# Recognition of a YdhG-like domain by a nanobody

The target, a YdhG-like domain-containing protein or one domain of it: MTVVDDYISEFPEQTQSIMQQMRTIIHQEAPGVKEKISYGMPTFFTNGNLVHFAGYKKHIGFYPAPSAISQFEDQLKEYKYAKGSVQFPLNQPIPYDLIRKMVQFRVKESDL

The starting binder, a nanobody (VHH): EVQLVESGGGLVQAGGSLRLSCVASGITISNGYLAWYRQPPGNERDWVATILRTKTFYADSVKGRFTVSRDNAKNTLYLQMNSLEPEDTATYYCWDGDRDIWGQGTLVTVSS

Folding the sequences together gives this model.
Amino acid sequence: MTVVDDYISEFPEQTQSIMQQMRTIIHQEAPGVKEKISYGMPTFFTNGNLVHFAGYKKHIGFYPAPSAISQFEDQLKEYKYAKGSVQFPLNQPIPYDLIRKMVQFRVKESDL
Amino acid sequence: EVQLVESGGGLVQAGGSLRLSCVASGITISNGYLAWYRQPPGNERDWVATILRTKTFYADSVKGRFTVSRDNAKNTLYLQMNSLEPEDTATYYCWDGDRDIWGQGTLVTVSS
Repeated sequence: MTVVDDYISEFPEQTQSIMQQMRTIIHQEAPGVKEKISYGMPTFFTNGNLVHFAGYKKHIGFYPAPSAISQFEDQLKEYKYAKGSVQFPLNQPIPYDLIRKMVQFRVKESDL
Repeated sequence: EVQLVESGGGLVQAGGSLRLSCVASGITISNGYLAWYRQPPGNERDWVATILRTKTFYADSVKGRFTVSRDNAKNTLYLQMNSLEPEDTATYYCWDGDRDIWGQGTLVTVSS
């Protein structure tokens, strides 16, 4: 049981399933990435922080850094987003392919 | 009306202890998603600790010194702060993550 397991376990089953799927995608795209709790949420890091996500009552918060938000802004217009974050409503399909692309971007940016 | 009201702040010497309280009214915080944040003078608000239903999480800077807890009968969130350092000087806020509600804050000053 990791601290990220402990965090995820406290949410309803639908939210847990989504978070575990996002977690799987992050590990697939960033082999060797480590996990911790920072800023009150699951944080995935290498030499520095890569991405975060958090569970909320009606959405998932995804925090891929301002650069990823800027890079993918055209594909985020249907979501509520800010400088470094985007919200994915739980009552809509989660865009796992978009999440994967944003993680890939962050991995490539961070390996420089 | 829904309110979170912090108390227990004050002036304390380095190495000392304080217990902060956050009393909720208009809502029940049992099984809640609750956190403490702090804002040092002239700085951004930083995450301190979270109680997410049955699990607790802490920022590295406070781990081992601070304990977050909840008393359901009193509808109150606590932050026990031990081994206080001057760097802990800040206004401390409680936050309800389910409703995105903040308290007004309580000032803690740690003198050397």

The site combines a helix of the target, bearing V3, D6, Y7, S9 and E10, with strand residues I37, S38 and G55 and loop residues F11, Y39, G40, Y56 and K57. At the outset, the binder's CDR2 lies along the helix, its framework residue W47 covers target I37 through G40, and Y33 of CDR1 rests against target Y56.

All structures here are computed, and all binding effects are predicted from them rather than measured. Residues are numbered sequentially along each chain, without an antibody numbering scheme. Each mutant is built on and compared with the working design, the best binder up to that point.

## CDR3 beside target Y56

With G97→Y, the predicted association of the binder with the target improves. Glycine at this CDR3 position only grazes target Y56, whereas tyrosine packs against it, plausibly burying aromatic surface that glycine cannot cover. Other contacts shift too: binder Y33 leaves Y56 for target F11 and the E10 backbone, and binder R53 trades packing on E10 for a hydrogen bond to the backbone of target S9. Y97 enters the working design.

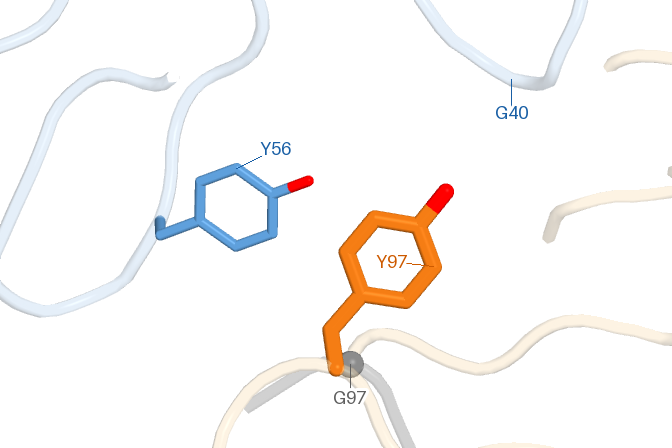
G97→Y beside target G40 and Y56, with the old side chain in gray, the new one in orange and target residues in blue. In every panel, a dashed line is a polar contact in that particular model; the text counts only contacts that most of the models share.

## CDR2 at the end of the helix

For T54→V, predicted affinity shows no real departure from the working design. Binder T54 hydrogen-bonds to target E10 through both backbone and side chain. Valine, similar in shape but without the hydroxyl, keeps only the backbone bond, while binder R53 regains its packing against E10. The hydroxyl therefore appears dispensable, but with nothing gained, T54 stays.

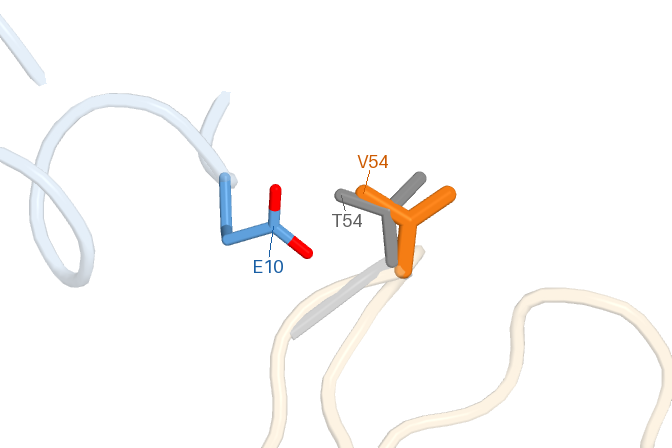
T54→V beside target E10.

The R53→K mutant's modelled engagement with the target remains about steady. Arginine forms a salt bridge with target E10 and a hydrogen bond to the S9 backbone. Lysine gives up both, but lies against E10 and preserves the bond from its own backbone to that residue. Another long, positive side chain seems an adequate substitute. R53 is retained.

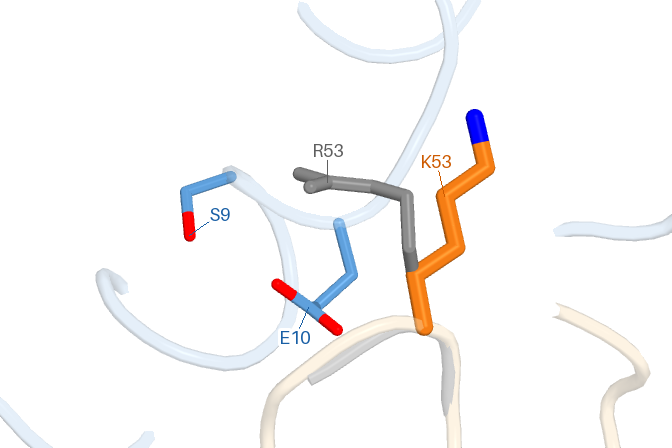
R53→K with target S9 and E10.

When L52→I is present, the binder's hold is predicted to loosen greatly. Both isomers touch target Y7, E10 and F11, so the difference seems to lie with the neighbors: binder R53 and K55 lose their backbone hydrogen bonds to E10, and R53, now merely packed against E10 in their place, also loses its bond to S9. Isoleucine branches closer to the main chain and may displace the loop. L52 stays.

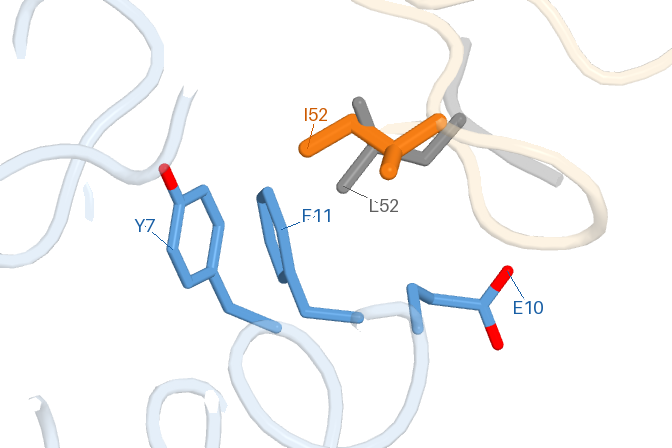
L52→I among target Y7, E10 and F11.

## CDR3 and CDR1 around target G55 to K57

With D98→K in place, the binder is expected to bind much worse. The CDR3 aspartate lies against target K57, while lysine finds no lasting contact with the target. Exchanging a negative charge for a positive one beside K57 plausibly turns attraction into repulsion. The working design keeps D98.

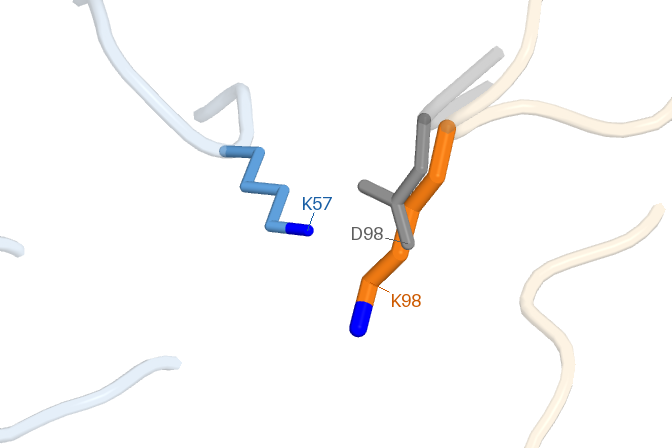
D98→K near target K57.

With Y33→Q, the computed association improves greatly. Tyrosine at this CDR1 position touches target F11 and hydrogen-bonds to the E10 backbone. Glutamine keeps the F11 contact but bonds to the backbone of target G55 instead. Its slimmer, flexible side chain may fit this space better, with the amide anchoring CDR1 to a segment that CDR2 does not reach. Q33 joins Y97 in the working design.

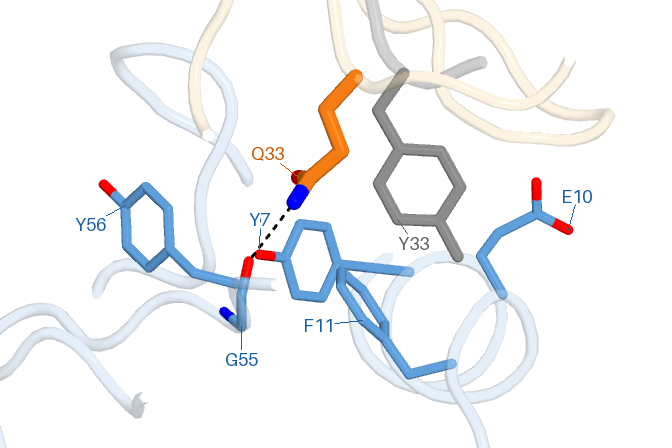
Y33→Q among target Y7, E10, F11, G55 and Y56.

## CDR2 along the helix face

For R53→Y, predicted affinity declines from that of the working design. Tyrosine maintains the backbone hydrogen bond to target E10 but cannot form the salt bridge. Since lysine also lacks that bridge and is tolerated, the cost more likely reflects the loss of positive charge or flexibility near the acidic helix. R53 remains.

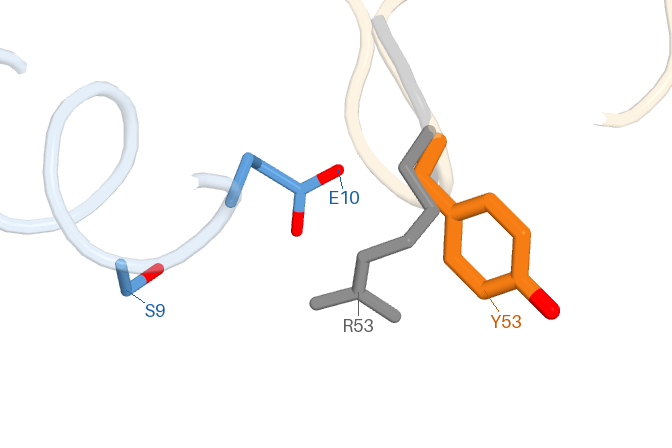
R53→Y beside target S9 and E10.

The R53→G mutant's engagement fades in the prediction. Glycine scarcely reaches target E10, and both the salt bridge and the backbone bond disappear. Binder K55 switches its salt bridge from target D6 to E10 and loses its own backbone bond, while binder Q33 leaves target F11. Besides removing a charge, glycine may slacken the loop. The substitution is not kept.

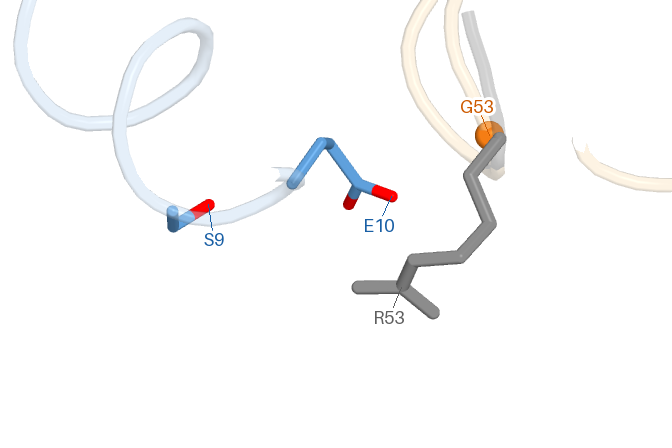
R53→G with target S9 and E10.

Given F57→N, the binder's hold is expected to loosen sharply. Binder F57 spans target V3, D6, Y7 and I37, a largely nonpolar surface joining helix and strand. The asparagine mutant cannot be placed reliably on the target, so its contacts are unknown, but a small polar amide is presumably a poor replacement for the ring. F57 stays.

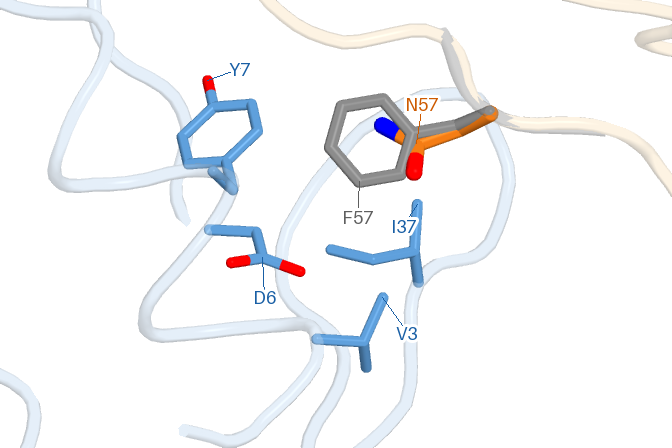
F57→N laid onto the earlier design's pose, with target V3, D6, Y7 and I37.

With F57→W in place, the binder is predicted to bind far less well. Tryptophan still meets target Y7 and I37 but loses V3 and D6. Binder R53 and T54 lose their backbone bonds to target E10, and Q33 parts from target F11, although binder K55 gains a salt bridge to E10. The larger ring may push CDR2 out of register, suggesting that size matters as well as aromatic character. Phenylalanine is again retained.

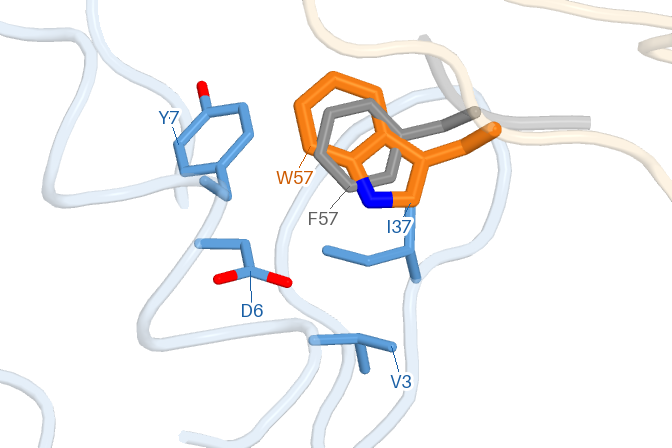
F57→W against target V3, D6, Y7 and I37.

## The surfaces at target K57 and F11

With D98→S, the modelled association deteriorates markedly. In the current working design, binder D98 both rests against target K57 and hydrogen-bonds to its backbone. Serine sustains neither contact, and the end of a close approach between the positive charges of binder R99 and target K57 does not compensate. A small polar group is apparently insufficient, and D98 stays.

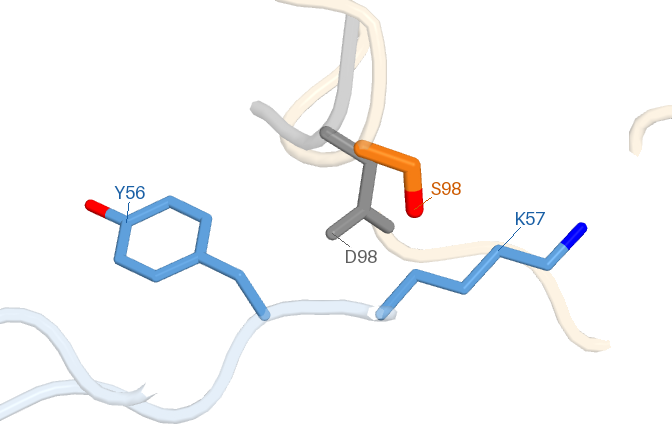
D98→S near target Y56 and K57.

For L52→T, predicted affinity falls far below that of the working design. Leucine nestles against target Y7, E10 and F11, whereas the mutant yields no trustworthy arrangement from which to read contacts. Threonine is smaller and more polar and, like isoleucine, branches at the β carbon. Both results suggest a need for leucine's particular nonpolar shape, so L52 is kept.

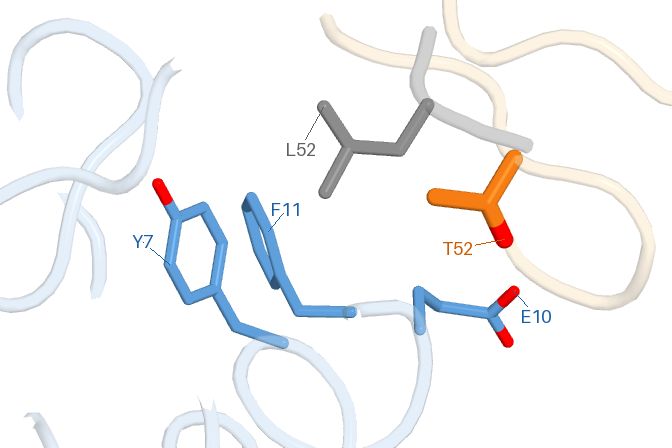
L52→T with target Y7, E10 and F11.

The D98→V mutant's computed engagement weakens greatly. Valine makes no persistent target contact, and binder R53 loses its salt bridge to target E10. Binder R99 again moves clear of target K57 without rescuing the result. With positive, polar and nonpolar replacements all faring badly, the carboxylate is the likely requirement. D98 remains.

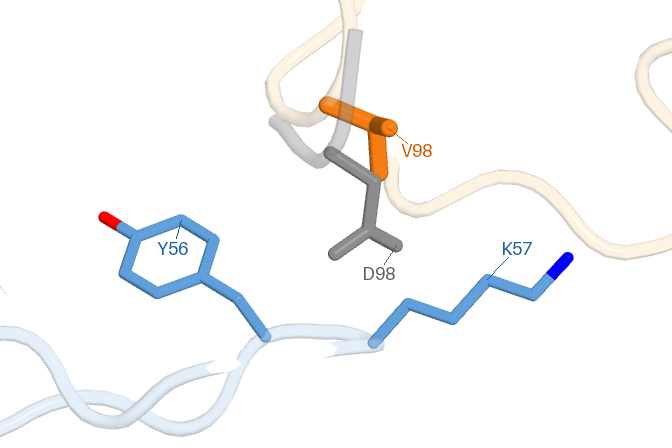
D98→V near target Y56 and K57.

Once Q33→P is present, the binder's hold is predicted to slacken severely. Proline only brushes target G55, giving up glutamine's hydrogen bond there and its contact with F11. Binder L52 also loses F11, and binder K55 loses its salt bridge to target D6. Proline has no hydrogen-bond donor and constrains the main chain, which may explain both the local and the wider losses. Q33 stays.

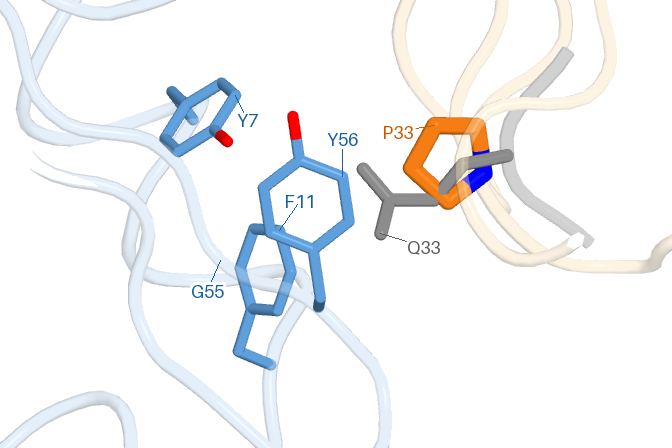
Q33→P among target Y7, F11, G55 and Y56.

## Contacts with target Y56 and D6

With Y97→I in place, the binder is expected to bind better. In the working design, Y97 lies against target Y56 and hydrogen-bonds to the backbone of target Y39. Isoleucine retains only the Y56 contact, suggesting that nonpolar packing is what counts here. Binder R99 also ceases to crowd target K57, which may help, though the contacts do not fully explain the gain. I97 is carried forward.

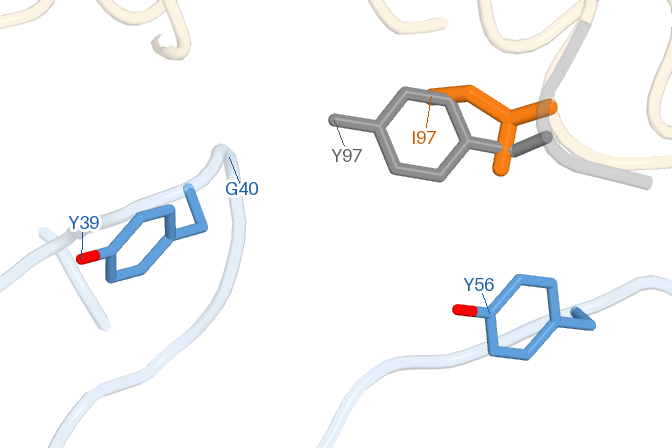
Y97→I beside target Y39, G40 and Y56.

With K55→Y, the predicted association holds about level. In CDR2, tyrosine replaces lysine's salt bridge to target D6 with a hydrogen bond, while preserving the packing against D6 and E10 and the backbone bond to E10. Binder T54 loses its side-chain bond to E10, again at no evident cost. Positive charge seems optional at position 55, but K55 is retained.

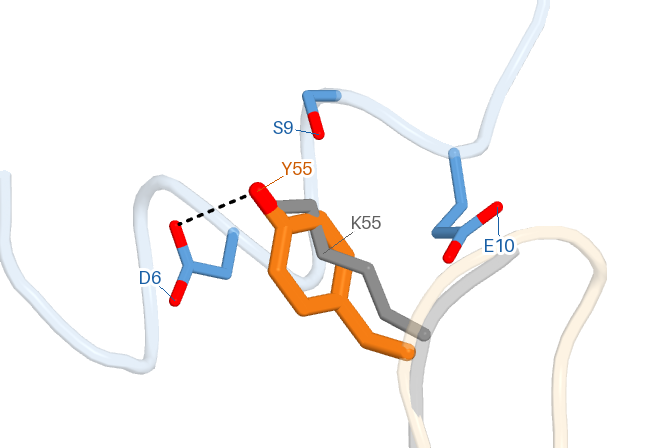
K55→Y with target D6, S9 and E10.

## The assembled interface

The best design carries Y33→Q/G97→I relative to the start: EVQLVESGGGLVQAGGSLRLSCVASGITISNGQLAWYRQPPGNERDWVATILRTKTFYADSVKGRFTVSRDNAKNTLYLQMNSLEPEDTATYYCWDIDRDIWGQGTLVTVSS

It is predicted to bind far better than the starting nanobody, and its interface is modelled with confidence.

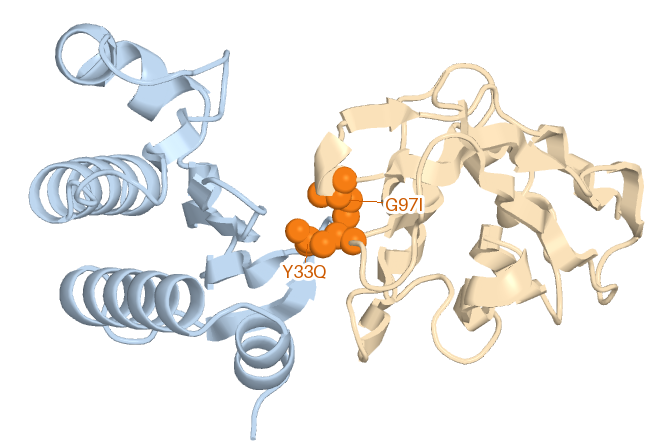
The whole final complex, with the target in pale blue, the binder in pale orange and the side chains that differ from the start as orange spheres.

The predictions favor closely fitted nonpolar side chains along the target's helix: leucine at binder position 52, against target Y7 and F11, and phenylalanine at 57, reaching from target V3 to I37. Between them, the CDR2 backbone should keep its hydrogen bonds to target E10. The side chains there have more latitude, with threonine or valine at 54, lysine or tyrosine at 55, and preferably a long, positive residue at 53. Binder W47 covers target I37 through G40, but its requirements are untested.

Around target G55 to K57, the predictions favor glutamine at binder position 33 to bond with the G55 backbone, a nonpolar side chain such as isoleucine at 97 to cover Y56, and aspartate at 98 to meet K57. On the binder, they argue against β-branching at 52, a small polar group or a larger ring at 57, glycine or tyrosine at 53, proline at 33 and loss of the carboxylate at 98.